The target, a bacterial HTH arsR-type domain-containing protein, has this sequence: MIKSTAQQFPLSESQIALIARALADSRRFRILIQIGDSEQALPCAEVLKVHPVSAATVSHHTKELERAGLIATLREGKYASFMIQREVLHAYARQLMQI

The starting binder, a nanobody (VHH), has this sequence: QVQLVESGGGLVQPGGSLRLSCAASGFTFEITSMNWVRQPPGKGLEWVSGIFAGGGNTTYADSVEGRFTIIRDNDKKMVYLQMTSLKTEDTAVYYCAKDEKGSASSSWGTETLDSEGQGTQVTVSS

Here is the predicted structure of the unmutated complex.
């Protein structure tokens, strides 16, 4: 039997700072948008197809997004795929709107 | 099929410690945010703590911050709640819950948390 409850997640000051820093780069934000447009975990190869940057640059940006909690990485062997964490993005937006 | 199996509850005195465990299966654990919720006697569910899938960031209800620690292990598909400095007010059935991914009912940072297990009873009594 499923028990369900609704919850608004509080973010700490340090978590808000990490998110803000991750969102400040325009390339990284566009990568986040691409990941969020996918209903499934988006393969790293798909990010490389869209953005005219090196694999190392994509790796840097996705690590920053993951450190901030905005994406999670699913690894299958040597391949990585990225899933947006909307709950984090929603919590951040909610706290901004409450200023 | 989603399964969440809680364990580790028991009877402790105020000031004591317990570690709760949650074994998860039937979904892609590594990309799913996980939570602990509890139901005190005669009351509804209340959120205790959460851990995000990305970055391992943690959040806590004000009533437990500083006393409880949530931990996840993606390799074992486990979530833990390390509880210390327990109070009688912490008496409840504790459930682990997953964040409902892709829910259309999400709005303004409100997320639906689903618990599937029987829970584990924590009783803090002198």
């Amino acid at each position: 039997m499923i028990k369900s409850t609704a919850q608004q997640f509080p973010l700490s000051e340090s978590q808000i700072a990490l998110i803000a820093r991750a969102l400040a780069d325009s390339r990284r934000f566009r990568i986040l948008i691409q990941i969020g447009d996918s209903e499934q975990a988006l393969p790293c190869a798909e990010v490389l197809k869209v953005h005219p940057v090196s694999a190392a640059t994509v790796s840097h940006h996705t690590k920053e997004l993951e450190r901030a909690g905005l994406i999670a990485t699913l690894r299958e062997g040597k391949y990585a795929s990225f899933m947006i964490q909307r709950e984090v993005l929603h919590a951040y937006a909610r706290q901004l709107m409450q200023i | 099929q989603v399964q969440l199996v809680e364990s580790g509850g028991g009877l402790v005195q105020p000031g004591g410690s317990l570690r709760l465990s949650c074994a998860a299966s039937g979904f892609t654990f590594e990309i799913t945010s996980m939570n602990w919720v509890r139901q005190p006697p005669g009351k509804g569910l209340e959120w205790v703590s959460g851990i995000f899938a990305g970055g391992g960031n943690t959040t806590y209800a004000d009533s437990v911050e500083g006393r409880f620690t949530i931990i996840r292990d993606n390799d074992k598909k486990m979530v833990y709640l390390q509880m210390t400095s327990l109070k009688t007010e912490d008496t409840a059935v504790y459930y682990c819950a997953k964040d409902e991914k892709g829910s259309a009912s999400s709005s303004w940072g409100t997320e639906t948390l689903d618990s599937e297990g029987q829970g584990t009873q924590v009783t803090v009594s002198s």

The site combined the target's extended N-terminal segment, from I2 to L11, with helical residues such as Q15, E66, E87 and H90 and a strand patch formed by A72, L74 and M83. Numbering is sequential along each chain and follows no antibody scheme. None of these binders was made or assayed, so all structures and outcomes are computed.

## Step 1: D99G

Binder D99, at the base of CDR3, rested against target E87 despite their shared negative charge. Replacing it with glycine scored far below the starting design, which remained the current lead. No reliable pose emerged. Any relief of repulsion may have been outweighed by lost packing or a looser loop.

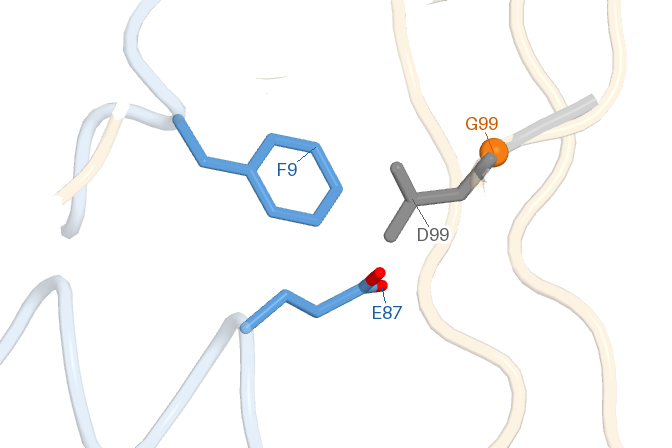
D99G beside target F9 and E87, with the old side chain gray, the new one orange and target residues blue. The close-ups each come from a single predicted structure, whose polar contacts are dashed; the discussion ignores those that don't recur across predictions.

## Step 2: E111S

Binder E111 paired its backbone with target Q7, touched target F9 and E87, and hydrogen-bonded to target H90. Serine was predicted to be advantageous and was carried forward. It kept the Q7 and F9 contacts but gave up the others. Binder W108 gained packing against target R94, while binder S33 lost its packing against E87. Removing an acid near E87 may have helped in this version of the loop.

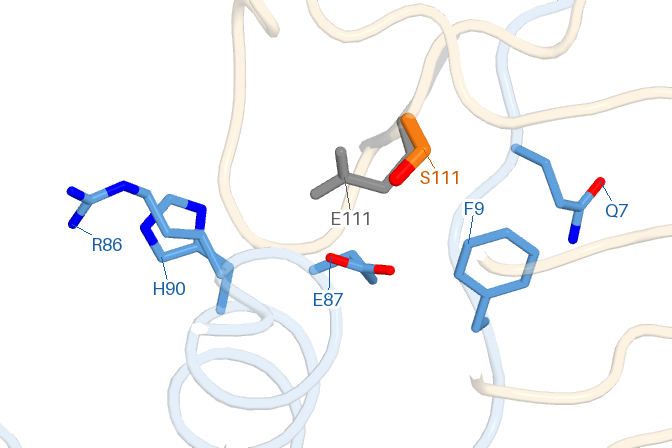
E111S with target Q7, F9, R86, E87 and H90.

## Step 3: A104S

Binder A104, in CDR3, had no stable contact with the target. With serine there, the design scored below the current lead and was set aside. Serine found no steady partner either, so the contacts did not explain the loss.

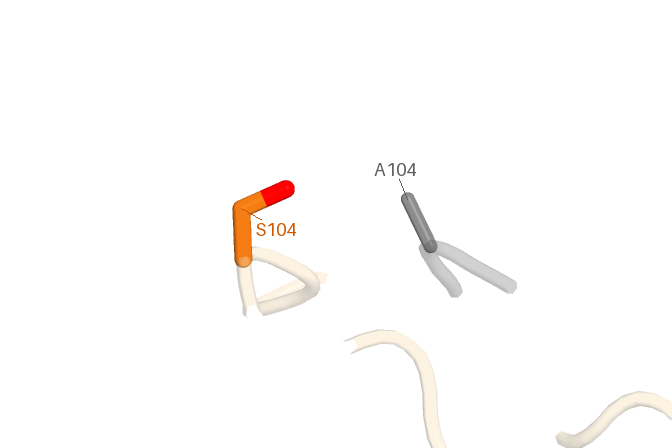
A104S, with the old binder laid onto the new pose and no target residue near enough to draw.

## Step 4: D114E

Binder D114 lay against target I2 and hydrogen-bonded to target S4. The glutamate variant scored above the current lead and replaced it. The longer acid kept the I2 contact but lost the S4 bond, and binder S115 lost its side-chain bond to the backbone of target K3. These losses offered no clear reason for the gain.

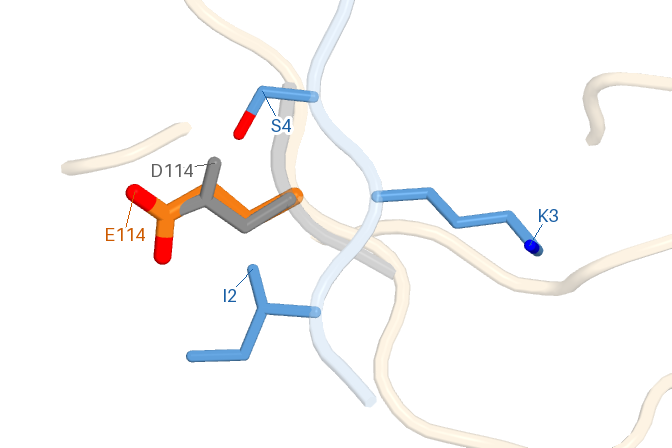
D114E beside target I2, K3 and S4.

## Step 5: F52Y, N57I and S111I

In CDR2, binder F52 sat among target F9, L11, Q15, E87 and V88, while binder N57 touched target Q15 and bonded to the backbone of target R67. Binder S111 met target Q7 and F9. Together the edits were predicted to be severely damaging, and none was kept. The binder could not be placed with confidence, and this step could not separate the causes.

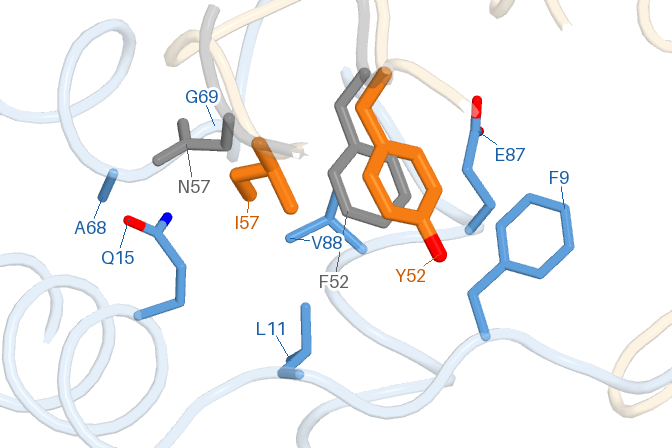
F52Y and N57I among target F9, L11, Q15, A68, E87 and V88.

## Step 6: S107P

Binder S107 made no lasting target contact. Proline was predicted to be tolerated, scoring about level with the current lead, and was not adopted. It touched target A93 and made a backbone hydrogen bond to target R94. Meanwhile binder T110 traded its hydrogen bond to target Q8 for packing against target Q7 and Q8, so gains and losses may have cancelled.

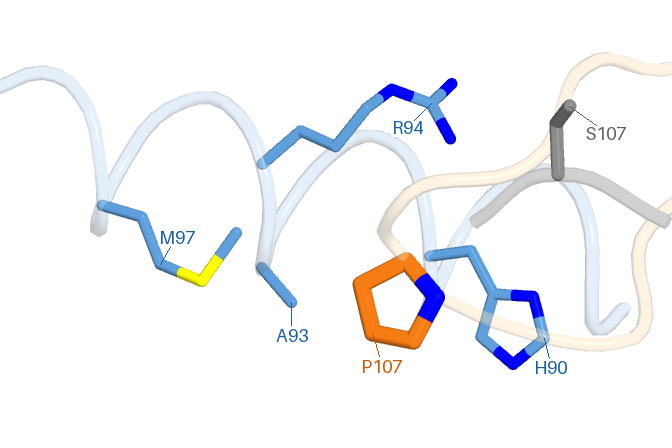
S107P near target H90, A93, R94 and M97, with the old binder laid onto the new pose.

## Step 7: F52Y

This edit added only a hydroxyl to binder F52, the ring lodged among target F9, L11, Q15, E87 and V88. It scored far below the current lead and gave no dependable pose. The partly hydrophobic pocket probably lacked the room, or a hydrogen-bond partner, for that polar group.

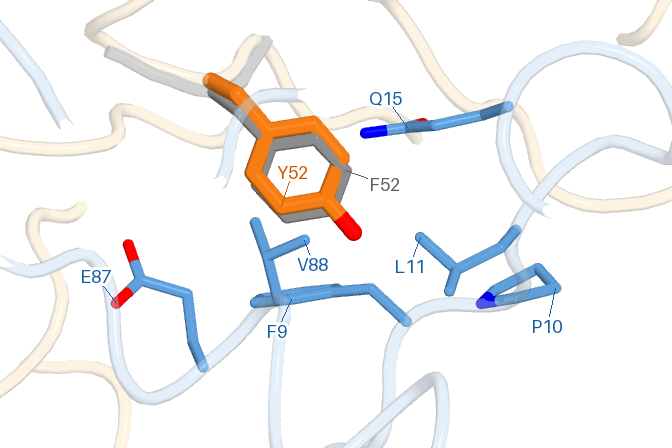
F52Y among target F9, P10, L11, Q15, E87 and V88.

## Step 8: F52G

Glycine removed the ring of binder F52 from the same pocket altogether. The edit was predicted to be highly damaging, and the pose was again uncertain. Taken with tyrosine, this suggested a pocket that needed filling with a closely fitted nonpolar group.

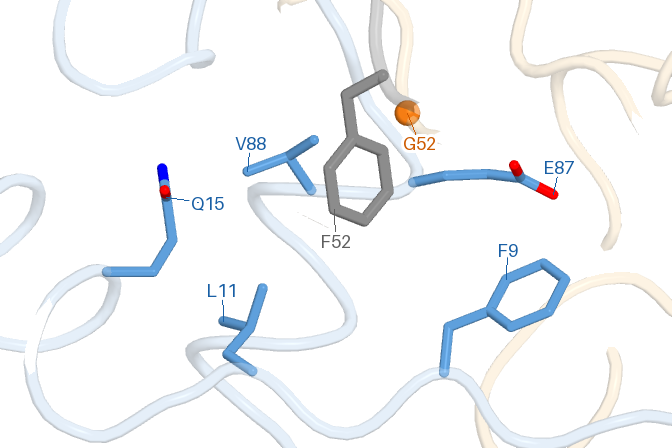
F52G with target F9, L11, Q15, E87 and V88.

## Step 9: I31W

Binder I31, in CDR1, packed against target A72 and M83, and its backbone bonded to target Q85. Tryptophan scored far below the current lead. No convincing complex was modelled, perhaps because the indole was too bulky for a patch that accommodated a compact branched chain.

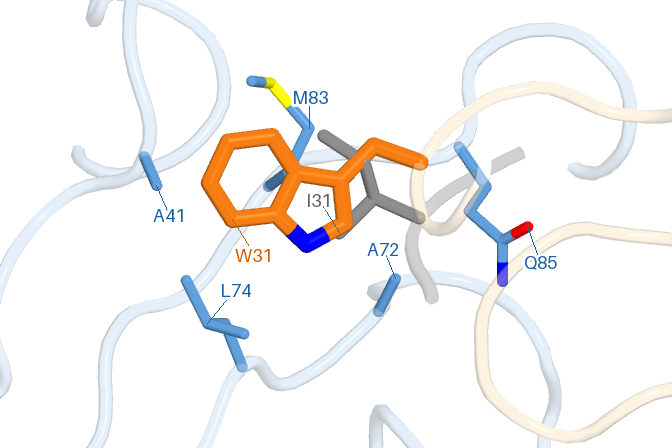
I31W near target A41, A72, L74, M83 and Q85.

## Step 10: A104S, S107P and S111E

Binder A104 and S107 had no steady partners, while binder S111 paired with the backbone of target Q7 and touched target F9. The combination scored above the current lead, and all three edits were carried forward.

Binder P107 now lay against target H90, A93 and R94, with a backbone bond to R94, and binder S104 grazed H90. The restored E111 kept the serine's contacts and regained target E87. The backbones of binder W108 and G109 bonded to target Q8, while binder T110 lost its Q8 bond and packed against Q7.

Separately, A104S had been damaging, S107P neutral, and serine preferable at 111. The edits therefore appeared to depend on one another, possibly because proline's restricted backbone set a loop shape that suited the other two.

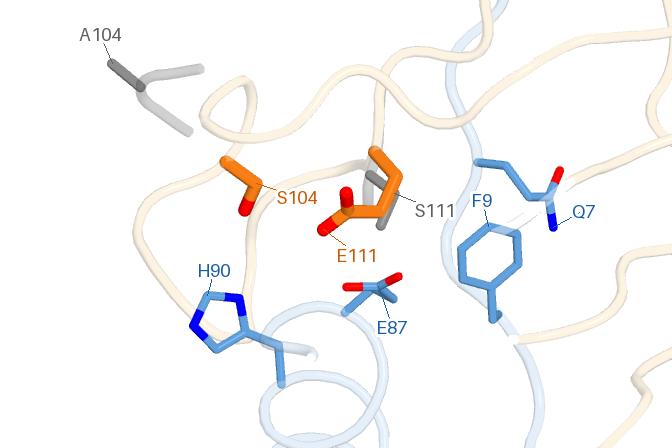
S111E and A104S with target Q7, F9, E87 and H90.

## Step 11: G54P, N57Y and T112S

Binder G54 skimmed target E66, G69, I71 and A72, binder N57 engaged target Q15 and R67, and binder T112 lightly brushed target S4 and T5. This variant scored far below the current lead and had no trustworthy pose. Proline could have distorted the CDR2 turn, or tyrosine crowded it, but no edit was isolated.

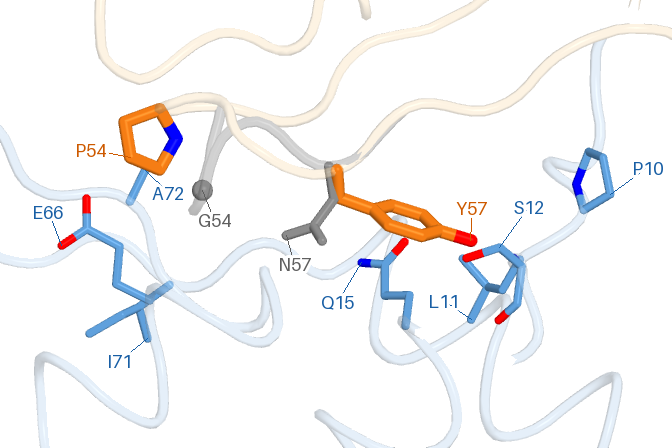
N57Y and G54P laid onto the earlier pose, near target P10, L11, S12, Q15, E66, I71 and A72.

## Step 12: N57I

The amide of binder N57 lay against target Q15 and hydrogen-bonded to the backbone of target R67. Isoleucine was predicted to be strongly damaging. It still touched Q15 but could not form that bond. Binder F52 also lost Q15, and binder T59 lost both its packing against target F9 and its bond to the backbone of target P10. The amide may have helped seat this whole region.

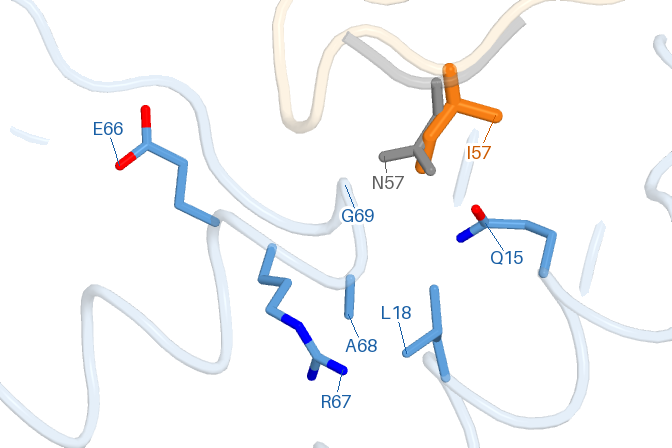
N57I with target Q15, L18, E66, R67, A68 and G69.

## Step 13: T28Y

Binder T28, in CDR1, rested on target L74. The tyrosine variant scored far below the current lead. Yet Y28 still touched L74, and binder I31 now did too, leaving the drop unexplained by contacts.

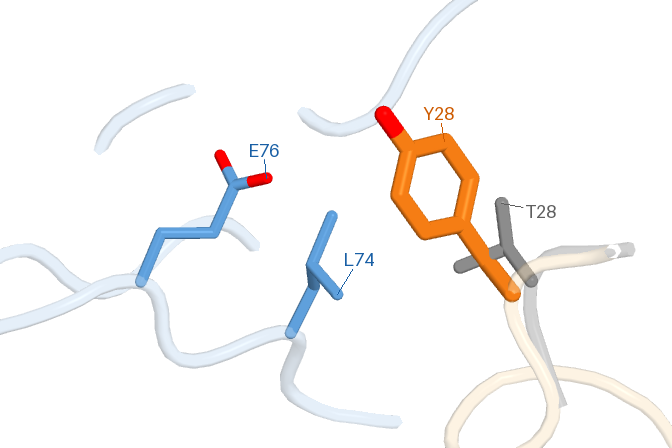
T28Y beside target L74 and E76.

## Step 14: S33D, G109S and S115Y

Binder S33 hydrogen-bonded to target E87, while binder G109 and S115 bonded through their backbones to target Q8 and K3, respectively. The set was predicted to be very damaging, and no reliable pose was found. Placing an acid beside E87 was a plausible cause, though the other edits could have contributed.

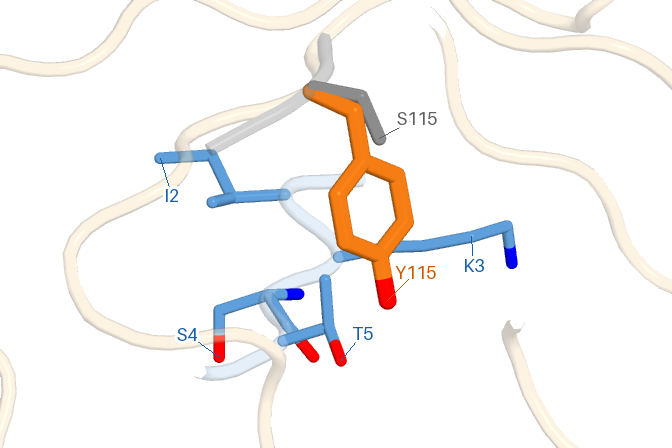
S115Y laid onto the earlier pose, beside target I2, K3, S4 and T5.

## Step 15: F52Y, N57I and E111I

Binder F52 filled its pocket, binder N57 held target Q15 and R67, and binder E111 met target Q7, F9 and E87. As in step 5, the substitutions scored far below the current lead, with no settled pose. F52Y and N57I had each been damaging alone, so little could be inferred about isoleucine at 111.

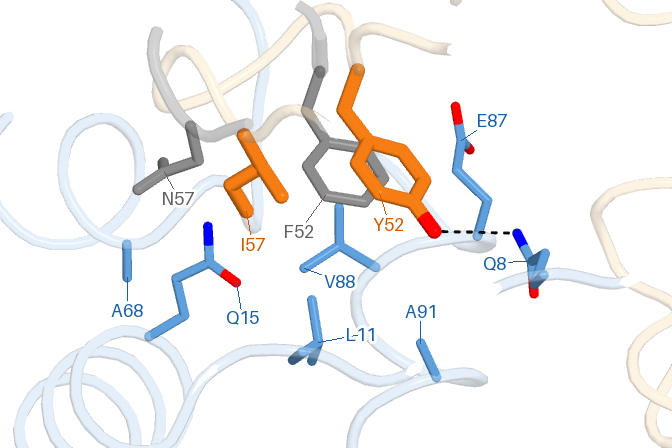
F52Y and N57I near target Q8, L11, Q15, A68, E87, V88 and A91.

## Step 16: P107E

Binder P107 sat on the target helix at H90, A93 and R94. Glutamate was predicted to be severely damaging. It made no stable contact, even with the positively charged R94. Binder W108 lost its bond to target Q8, and binder T110 swapped its packing against target Q7 for a Q8 bond. This partial reversal of step 10 suggested that proline helped organize the loop.

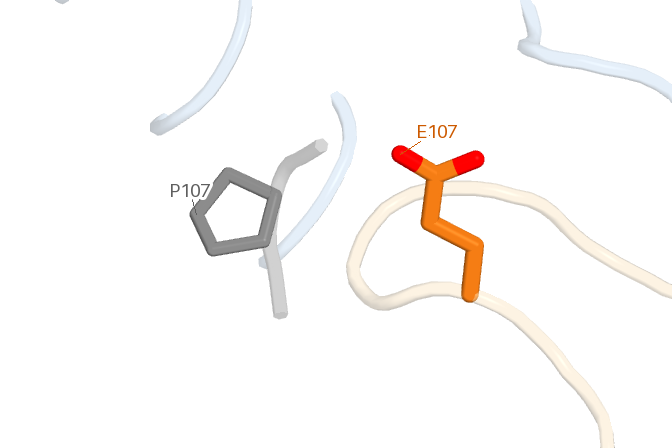
P107E, with the old binder laid onto the new pose and no target residue within drawing range.

## Step 17: N57S

Serine offered a shorter polar group in place of binder N57, which reached target Q15 and the backbone of R67. It scored far below the current lead. The Q15 contact survived, but the R67 bond did not. Since isoleucine lost the same bond, both reach and polarity probably mattered.

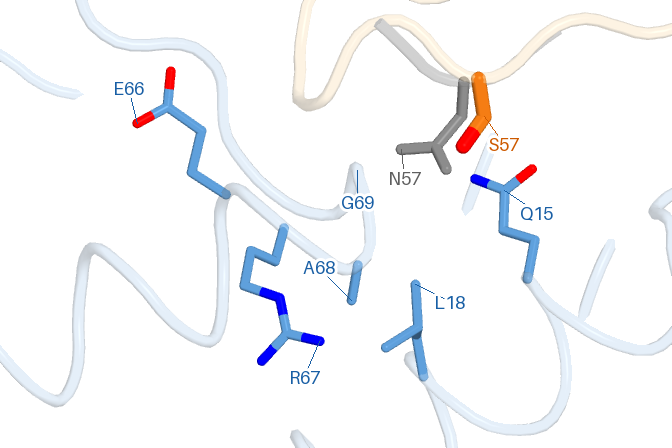
N57S with target Q15, L18, E66, R67, A68 and G69.

## Step 18: S33A

Alanine removed the hydroxyl through which binder S33 bonded to target E87. This was predicted to be highly damaging, and the binder's placement became uncertain. So small a chemical change pointed to that hydrogen bond as a likely anchor.

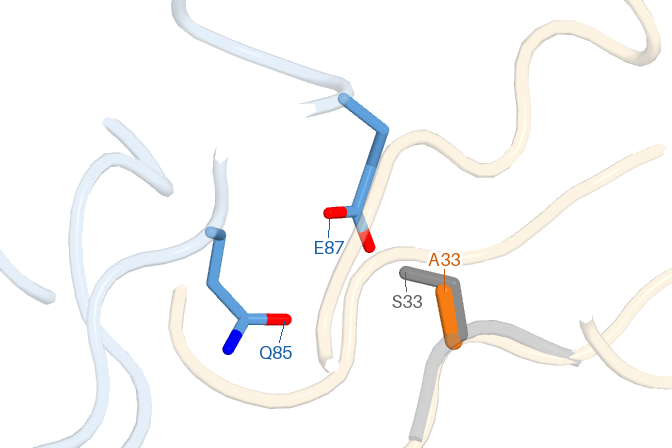
S33A laid onto the earlier pose, beside target Q85 and E87.

## Step 19: S106Q

Binder S106 bonded through its backbone to target H90. With glutamine, the design scored far below the current lead. Q106 had no steady contact, binder P107 lost its packing against target A93 and R94, and binder W108 lost its bond to target Q8 while gaining contact with H90. The larger side chain may have shifted the loop along the helix.

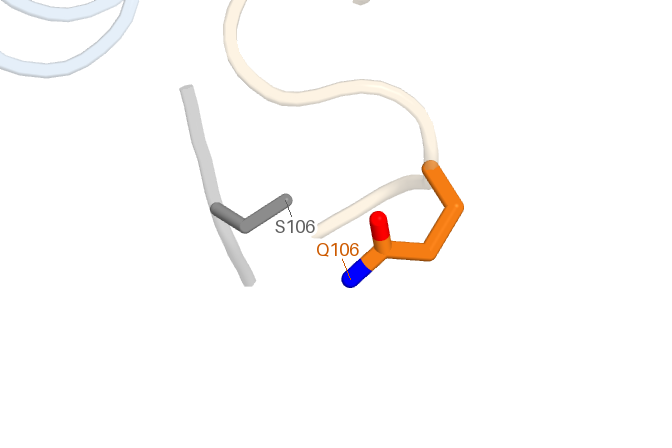
S106Q, with the old binder laid onto the new pose and no target residue close enough to show.

## The best design and what the predictions favor

The best design came from step 10: QVQLVESGGGLVQPGGSLRLSCAASGFTFEITSMNWVRQPPGKGLEWVSGIFAGGGNTTYADSVEGRFTIIRDNDKKMVYLQMTSLKTEDTAVYYCAKDEKGSSSSPWGTETLESEGQGTQVTVSS

It scored far above the start and had a confidently predicted interface. Its net edits were A104S, S107P and D114E, since position 111 had returned to glutamate.

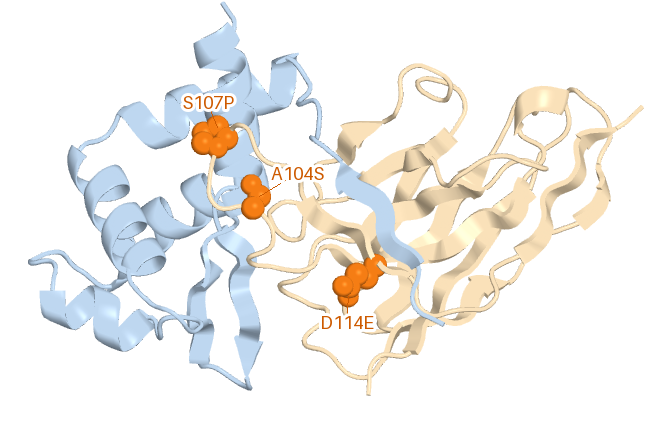
The final complex, with the target pale blue, the binder pale orange and side chains that differ from the start as orange spheres.

The predictions favor phenylalanine at binder position 52, fitted among target F9, L11 and V88. Around it they favor precise polar contacts: serine at 33 for target E87, and asparagine at 57 for the backbone of target R67. Binder D99 is best retained despite its charge; in the final model, binder K101 supplied a salt bridge to E87.

In CDR3, the favored arrangement pairs the backbones of binder 111, 113 and 115 with target Q7, T5 and K3, and places glutamate at 114 against target I2. Binder S106, P107 and W108 cover the target helix from H90 to M97, with the proline best kept together with S104 and E111.

The predictions argue against bulky aromatics at binder 28 and 31, glycine at 52 or 99, a hydroxyl on the ring at 52, loss of the hydrogen bonds at 33 or 57, and long polar side chains at 106 or 107.